The target is a DUF4258 domain-containing protein from Eubacteriales, or possibly one domain of it.

Target sequence: MNTDPQTENSMEEDKEAKPEIAVTDHAYMRIKKRMGLSREAAVRMAEKAFDGGISHSETSGRLAKYIARKSLEYKKSGTRIVIYGEMVYCFCGARSTGRGGPSGILVTVWYIPNNLKKNVLGLQKRKSSNLNRIS

Starting antibody Fv, numbered sequentially along each chain: VH: QVQLVQSGAEVRKPGASVKVSCKASGDILTFFMISWVRQAPGQGLEWMGGIFHMYDIINYAQAFQGRVTITANESTSTAYMELSSLRSEDTAIYYCARYPRDPSDKSYWGAGTLVTVSS VL: DIQMTQSPSTLSASIGDRVTITCRASEGIDDFLAWYQQKPGKAPKLLIYKASTLYSGAPSRFSGSGSGTDFTLTISSLQPDDFATYYCQQMGIQPSTFGGGTKLEIK

In silico complex, binder last:
């Protein structure tokens, strides 16, 4: 008489059902060329950016215009541009490949323009402070 | 703009540990990778390890695995390198450095920290 | 770890000479190779980045070439300021590694 009670699947598996982020060969090679990092490290970078990156809706002024312009260059099938650290990340969504596909695919990265780094720094600090408020 | 300021010279006995600091000013440490490179008197450059704090990436050279610990403190924009079980051959100048990311970027090196291990 | 074999370890040359220094990587590192100049008591100075890109402010008499495993630093016409020790560093795969160095001495 041992029907498995509902395993913690719905509770613990929700916690462990993190978005799976894939990195294209192109994006990996750009990270490697710039930083000398492994593919595993590139995936970690993409995951951090996907989870905590500055989205277009969080930007204003010159930075928002820049992101809008870049979005037009890559605007296909659900492209998402985020800023994390000194880099800009361009993700596209997985096609409807079923429930097992990656949540996002990092297509390319590039360094934020020097004249916008100050704007990014300010937003990065604000975003970190808001997250700390919640915890 | 970016400047890497290292802690002062240290003297230690064999078997002790030493912790050298590297403060990144003018920018935030978390935005770039900091590497540690040492040079014993009359010898070549030796890469020890590096940290990219924003991404939780830490790498060590095989020769130092198990003896070196590299950490960072985001609030003070400071990286640290701790070397344990010191020997006389660990006497060296210890540098922190940041690689350029592209041709428009700059190479930054700290001035170095002399660590002397003597009995 | 990738091993970098740099040669020669010591090189004697005269002002005006064309000088070449080589590095060989134990595995392919594409073009992820840097060259540094170091003078006594000073931190290294970057000369060449990505095998062949001259770092801003480095004298144009320095050039780099190579890809894969074999790399060369060339000084086209040696100047008095060029007597120093030179190092290569691979930056393509962590952990990074340096070559053993080449001390360039006046003949």
């Amino acid at each position: 008489m041992n029907t498995d009670p509902q395993t913690e699947n719905s509770m613990e598996e929700d916690k462990e059902a993190k978005p799976e982020i894939a990195v294209t060969d192109h994006a990996y090679m750009r990270i490697k060329k710039r930083m000398g990092l492994s593919r595993e490290a590139a995936v970690r970078m993409a995951e951090k950016a996907f989870d905590g990156g500055i989205s277009h809706s969080e930007t204003s002024g010159r930075l928002a215009k820049y992101i809008a312009r870049k979005s037009l260059e890559y605007k296909k099938s659900g492209t998402r541009i985020v800023i994390y650290g000194e880099m800009v990340y361009c993700f596209c969504g997985a096609r409807s490949t079923g429930r097992g596909g990656p949540s996002g695919i990092l297509v390319t990265v590039w360094y934020i323009p020097n004249n916008l780094k100050k704007n990014v720094l300010g937003l990065q600090k604000r975003k970190s402070s808001n997250l700390n408020r919640i915890s | 703009q970016v400047q890497l300021v290292q802690s002062g010279a240290e003297v230690r006995k064999p078997g002790a540990s030493v912790k050298v600091s590297c403060k990144a000013s003018g920018d935030i440490l978390t935005f770039f990778m900091i590497s540690w490179v040492r040079q014993a008197p009359g010898q070549g450059l030796e890469w020890m390890g590096g940290i990219f704090h924003m991404y939780d990436i830490i790498n060590y050279a095989q020769a130092f695995q198990g003896r070196v610990t590299i950490t960072a403190n985001e609030s003070t924009s400071t990286a640290y390198m701790e070397l344990s079980s010191l020997r006389s051959e660990d006497t060296a100048i210890y540098y922190c450095a940041r690689y350029p990311r592209d041709p428009s970027d700059k190479s930054y090196w700290g001035a170095g920290t002399l660590v002397t291990v003597s009995s | 770890d990738i091993q970098m074999t740099q040669s020669p370890s010591t090189l004697s040359a005269s002002i005006g000479d064309r000088v070449t220094i080589t590095c060989r990587a134990s595995e392919g590192i594409d073009d992820f190779l840097a060259w540094y100049q170091q003078k006594p008591g000073k931190a290294p100075k970057l000369l060449i980045y990505k095998a062949s890109t001259l770092y801003s402010g480095a004298p144009s008499r320095f050039s780099g070439s190579g890809s894969g495993t074999d790399f060369t630093l060339t000084i086209s016409s040696l100047q008095p300021d060029d007597f120093a020790t030179y190092y290569c560093q691979q930056m393509g795969i962590q952990p990074s590694t340096f070559g053993g160095g080449t001390k360039l001495e006046i003949k």

All structures and binding effects described here are computed predictions, not measurements.

## Design 1: light-chain 94

The edit is light-chain glutamine 94 to arginine, in CDR-L3. Gln94 shares a backbone-to-backbone hydrogen bond with Gly36 in a target loop. The predicted effect is negative, and the edit is dropped. The complex cannot be modelled reliably. Arginine could make the same backbone bond, so its bulk or charge is the likelier problem.

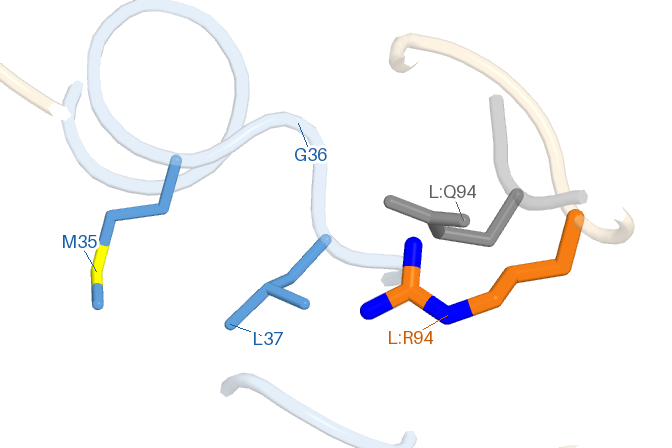
Light-chain glutamine 94 to arginine near target Met35, Gly36 and Leu37, with the old side chain gray, the new one orange and target residues blue. Only one of the repeated predictions is pictured each time, with dashes for its possible hydrogen bonds; the discussion ignores those that don't recur across predictions.

## Design 2: heavy-chain 56

Heavy-chain aspartate 56 to glycine alters a CDR-H2 residue that forms a salt bridge with Lys48 on a target helix. The design scores below the parent sequence, which is kept. Gly56 only grazes target Arg44, and the lost charge pair probably explains the decline.

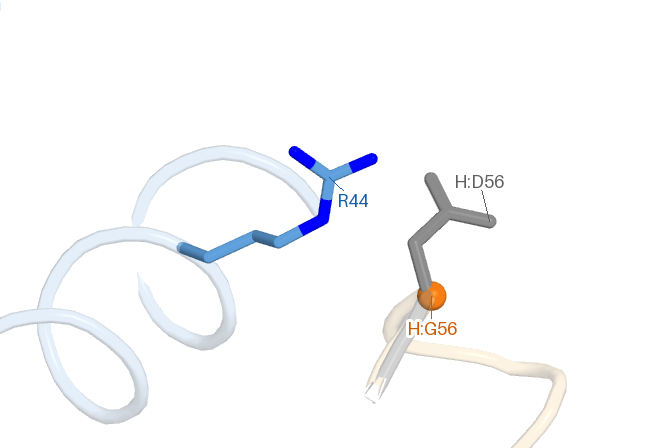
Heavy-chain aspartate 56 to glycine beside target Arg44, with the old binder laid onto the new pose.

## Design 3: heavy-chain 28 and 101

Two edits are combined: heavy-chain isoleucine 28 to methionine (CDR-H1) and arginine 101 to tyrosine (CDR-H3). Ile28 rests against target Leu121 and Lys125. Arg101 forms a salt bridge with target Glu86 and packs against Tyr111, although it lies near the like-charged Lys117. The pair is inferior by the score and is discarded. Its binding mode is uncertain. Losing the salt bridge may matter, but the two edits cannot be separated.

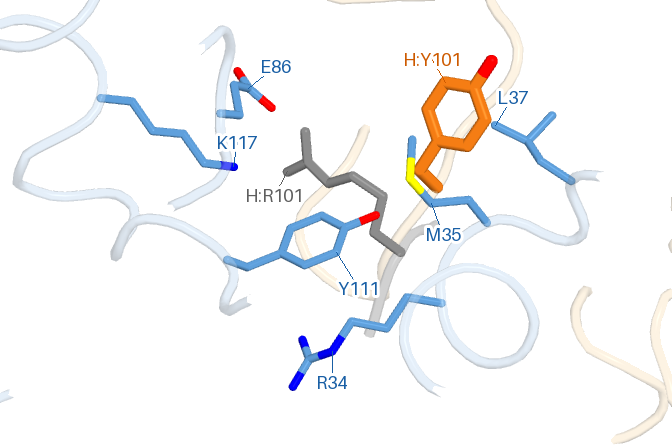
Heavy-chain arginine 101 to tyrosine among target Arg34, Met35, Leu37, Glu86, Tyr111 and Lys117.

## Design 4: heavy-chain 56

Heavy-chain aspartate 56 to serine places a small, neutral hydroxyl where the carboxylate pairs with target Lys48. The predicted effect is negative, so aspartate stays. No dependable pose emerges. Together with the glycine result, this suggests that the site needs the negative charge and that polarity alone is insufficient.

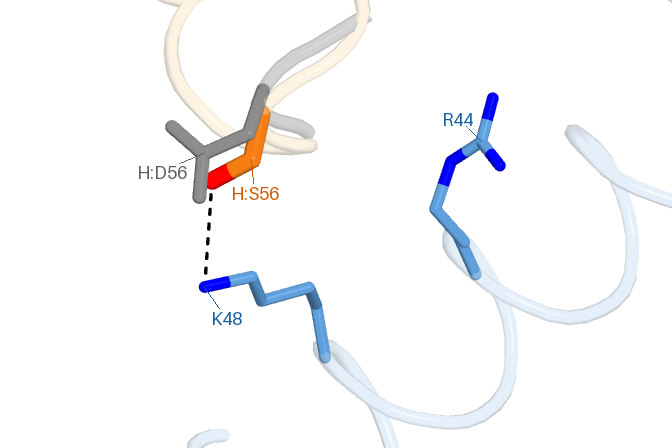
Heavy-chain aspartate 56 to serine near target Arg44 and Lys48.

## Design 5: heavy-chain 55 and light-chain 49

This design pairs heavy-chain tyrosine 55 to arginine (CDR-H2) with light-chain tyrosine 49 to asparagine (framework). Tyr55 packs against target Met45, Lys48 and Tyr84 and hydrogen-bonds to Tyr89, whereas Tyr49 has no persistent target contact. The design scores far below the parent sequence, and neither edit is kept. The antibody cannot be placed with confidence. The contacts point to position 55, though the framework edit could also contribute.

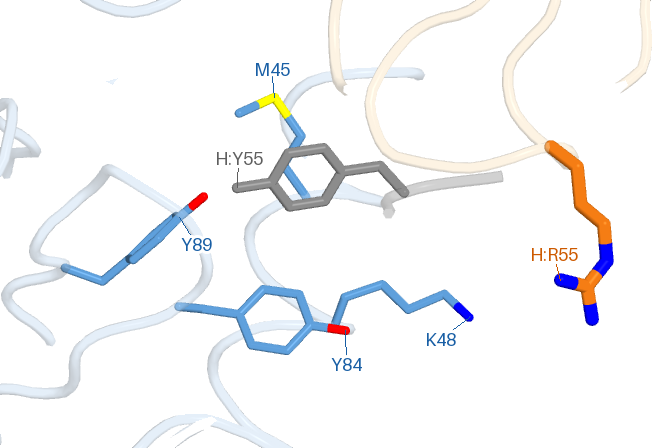
Heavy-chain tyrosine 55 to arginine near target Met45, Lys48, Tyr84 and Tyr89, with the variant laid onto the earlier design's pose.

## Design 6: heavy-chain 52

Heavy-chain phenylalanine 52 to valine changes a CDR-H2 ring that lies against Met35 on a target helix. The predicted effect is strongly negative, and phenylalanine is retained. The modelled arrangement is unreliable. Valine is also hydrophobic, but is probably too short to replace the broad face that a ring offers methionine.

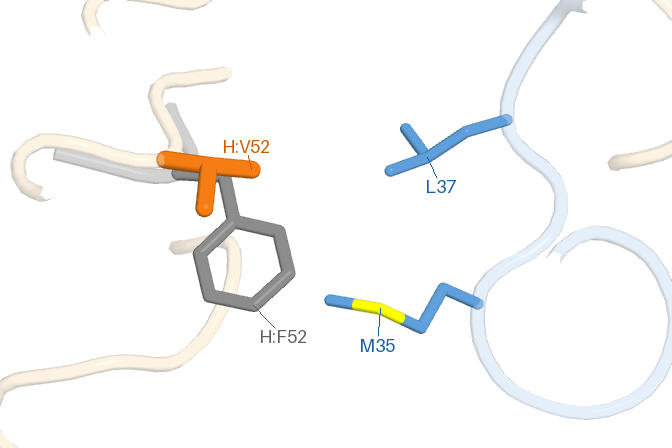
Heavy-chain phenylalanine 52 to valine near target Met35 and Leu37.

## Design 7: heavy-chain 55

Heavy-chain tyrosine 55 to lysine, made alone, replaces the residue that contacts target Met45, Lys48, Tyr84 and Tyr89. By the score, the design is far inferior and is set aside. Its pose is unresolved. An edit at this position is therefore enough for a large decline, plausibly because ring packing and the hydroxyl bond are lost. A positive charge beside target Lys48 may add to the cost.

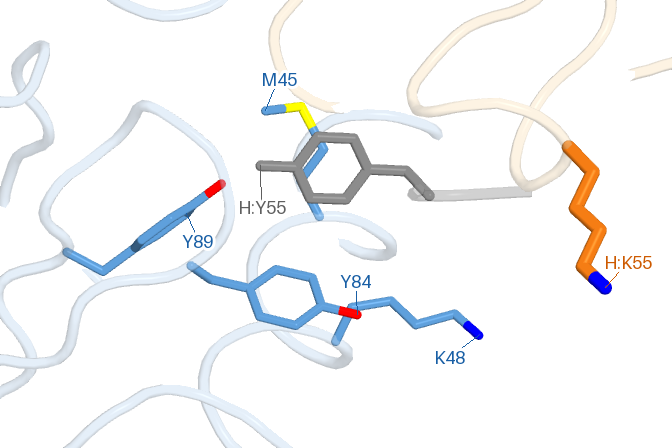
Heavy-chain tyrosine 55 to lysine near target Met45, Lys48, Tyr84 and Tyr89, with the variant laid onto the earlier design's pose.

## Design 8: light-chain 92

The edit is light-chain glycine 92 to tyrosine, in CDR-L3. Gly92 only brushes target Lys32 and Gly36. The design scores above the parent sequence and replaces it. Tyr92 packs against Lys32 and hydrogen-bonds to it through the antibody backbone. The ring probably fills unused space along the lysine's hydrocarbon stem.

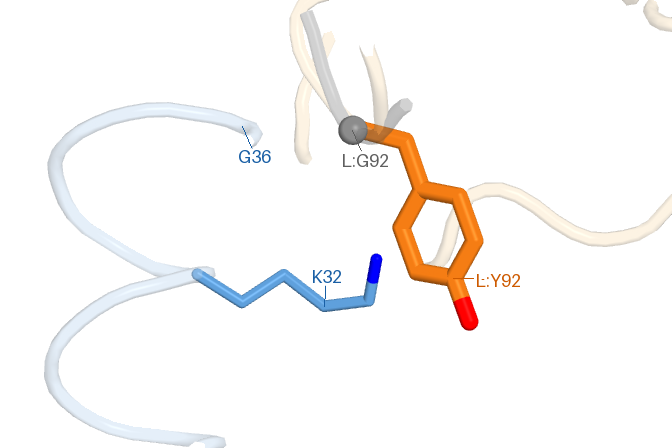
Light-chain glycine 92 to tyrosine beside target Lys32 and Gly36.

## Design 9: heavy-chain 55

Heavy-chain tyrosine 55 to valine puts a small, uncharged side chain at the position that packs against target Met45, Lys48, Tyr84 and Tyr89 and hydrogen-bonds to the last. The predicted effect is strongly negative, and the parent sequence stands. No trustworthy pose is obtained. Since valine fares badly too, the likely cause common to all three replacements is loss of the ring and its hydroxyl.

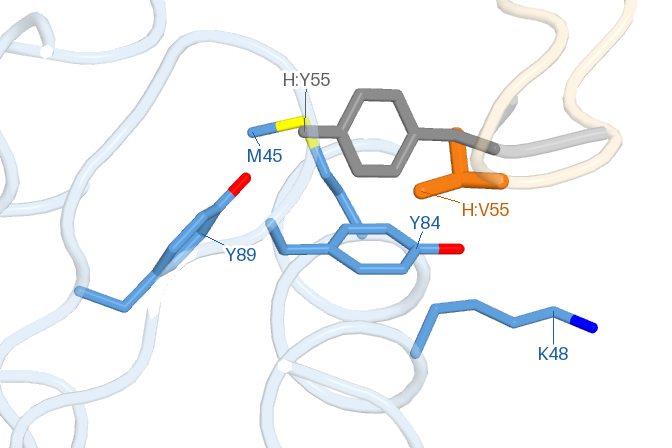
Heavy-chain tyrosine 55 to valine near target Met45, Lys48, Tyr84 and Tyr89.

## Design 10: light-chain 30

Light-chain aspartate 30 to arginine reverses a CDR-L1 charge in marginal contact with target Met29. The design scores about level with the parent sequence and is not adopted. Arg30 packs against Met29, and light-chain Gln94 gains a hydrogen bond to the backbone of target Met35. These contacts bring no clear benefit, and position 30 appears tolerant of either charge.

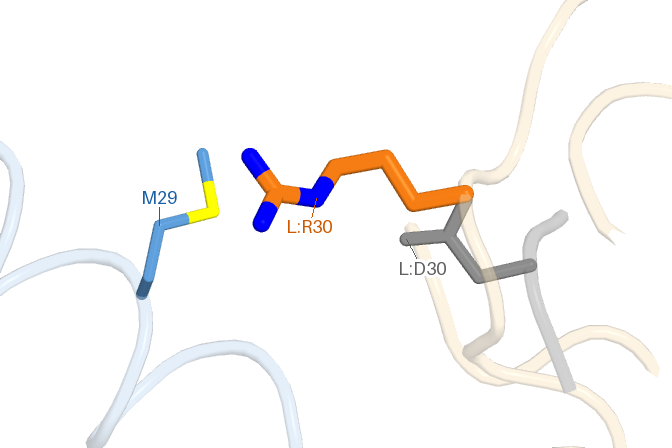
Light-chain aspartate 30 to arginine beside target Met29.

## Design 11: heavy-chain 31 and 54

The edits are heavy-chain phenylalanine 31 to valine (CDR-H1) and methionine 54 to tyrosine (CDR-H2). Phe31 lies against target Gly85, Glu86, Leu121 and Gln124, and Met54 against Tyr84, Gly85 and Gln124. The combination is far inferior by the score and is dropped.

The pose shifts, and Val31 makes no lasting target contact. Tyr54 packs against Gly85 and bonds to Tyr84 through its own backbone, while heavy-chain Leu29 and Met33 reach Glu86, with Leu29 also touching Leu121. These contacts may not make up for the lost phenyl ring, although neither edit is tested alone.

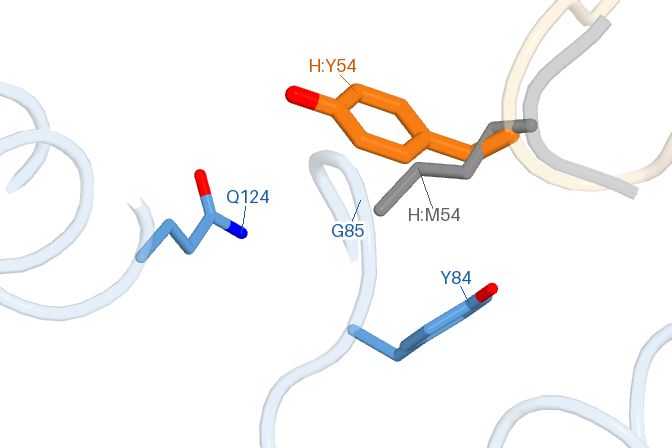
Heavy-chain methionine 54 to tyrosine near target Tyr84, Gly85 and Gln124.

## Design 12: heavy-chain 57

Heavy-chain isoleucine 57 to tryptophan enlarges a CDR-H2 side chain nestled against target Leu37, Ala41 and Met45. The design scores below the parent sequence, so isoleucine remains. Trp57 keeps Ala41 but exchanges Leu37 and Met45 for Glu40, suggesting that it is too large for the hydrophobic patch. Heavy-chain Met54 gains a backbone hydrogen bond to target Tyr84 and heavy-chain Arg101 a contact with target Met35, evidently without compensating.

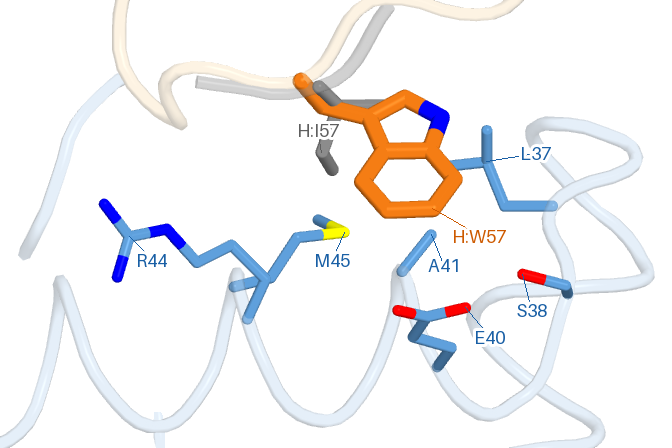
Heavy-chain isoleucine 57 to tryptophan among target Leu37, Ser38, Glu40, Ala41, Arg44 and Met45.

## Design 13: light-chain 32

Light-chain phenylalanine 32 to leucine changes a CDR-L1 residue that packs against target Lys33. The predicted effect is positive, and the design becomes the parent sequence. Leu32 keeps that contact, and light-chain Tyr92 gains a hydrogen bond to target Lys32. Heavy-chain Phe31 and Met54 lose contact with target Glu86 and Gln124, respectively. The smaller leucine may give Tyr92 room to settle.

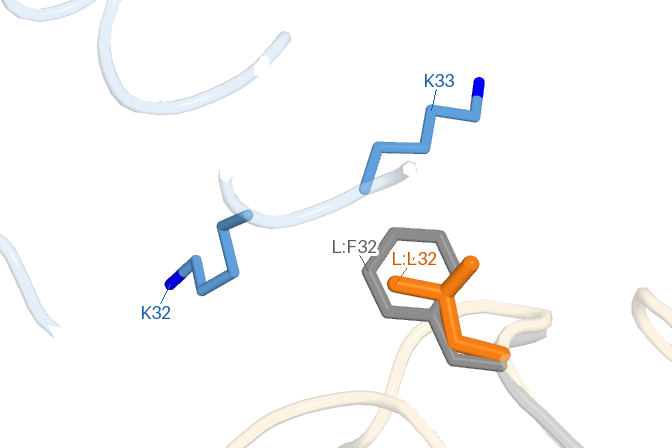
Light-chain phenylalanine 32 to leucine beside target Lys32 and Lys33.

## Design 14: heavy-chain 33 and 54

Heavy-chain methionine 33 to glutamine (CDR-H1) accompanies methionine 54 to leucine (CDR-H2). Met33 packs against target Met35, and Met54 against target Tyr84 and Gly85. The design is superior by the score, and both edits are carried forward.

Gln33 hydrogen-bonds to the backbone of Met35, as heavy-chain Tyr99 and light-chain Gln94 now also do. Leu54 retains only the Tyr84 contact, and heavy-chain Asp27 comes near the like-charged target Glu86. The new hydrogen bonds plausibly account for the gain, but it cannot be assigned to either edit alone.

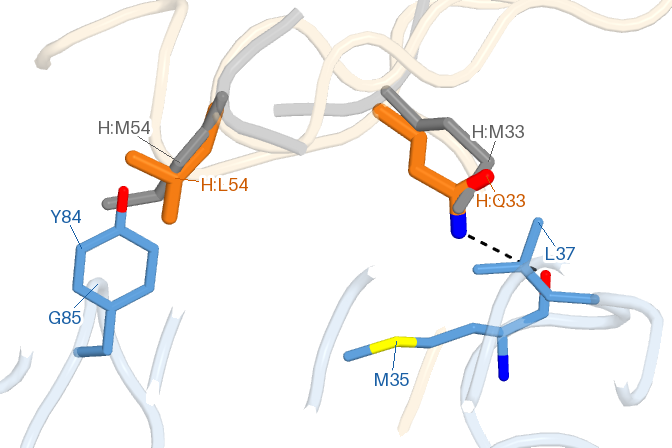
Heavy-chain methionine 54 to leucine and methionine 33 to glutamine near target Met35, Leu37, Tyr84 and Gly85.

## Final sequence and target preferences

Design 14 is the best overall, scoring far above the starting antibody with a confidently predicted interface. It carries light-chain Leu32 and Tyr92 and heavy-chain Gln33 and Leu54.

Final sequence: VH: QVQLVQSGAEVRKPGASVKVSCKASGDILTFFQISWVRQAPGQGLEWMGGIFHLYDIINYAQAFQGRVTITANESTSTAYMELSSLRSEDTAIYYCARYPRDPSDKSYWGAGTLVTVSS VL: DIQMTQSPSTLSASIGDRVTITCRASEGIDDLLAWYQQKPGKAPKLLIYKASTLYSGAPSRFSGSGSGTDFTLTISSLQPDDFATYYCQQMYIQPSTFGGGTKLEIK

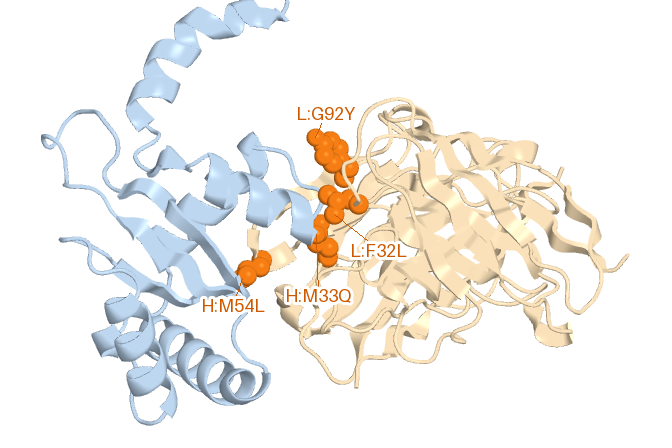
The whole final complex, with the target pale blue, the binder pale orange and side chains that differ from the start as orange spheres.

The predictions favor an interface anchored by CDR-H2: heavy-chain Phe52 against target Met35, Tyr55 among target Met45, Lys48, Tyr84 and Tyr89, acidic Asp56 opposite target Lys48, and compact, hydrophobic Ile57 against target Leu37 and Ala41. On evidence from paired edits only, they also favor keeping heavy-chain Phe31 near target Leu121 and Arg101 opposite target Glu86, and combining polar Gln33 at the target's Met35 backbone with aliphatic Leu54 against its Tyr84. On the light chain, they favor Tyr92 and Leu32 against target Lys32 and Lys33, with Gln94 bonded to the target backbone at Met35 and Gly36.

Changes predicted to be unfavorable are replacing the rings at heavy-chain 52 and 55 with small or, at 55, basic side chains, neutralizing heavy-chain 56, and placing tryptophan at heavy-chain 57 or arginine at light-chain 94.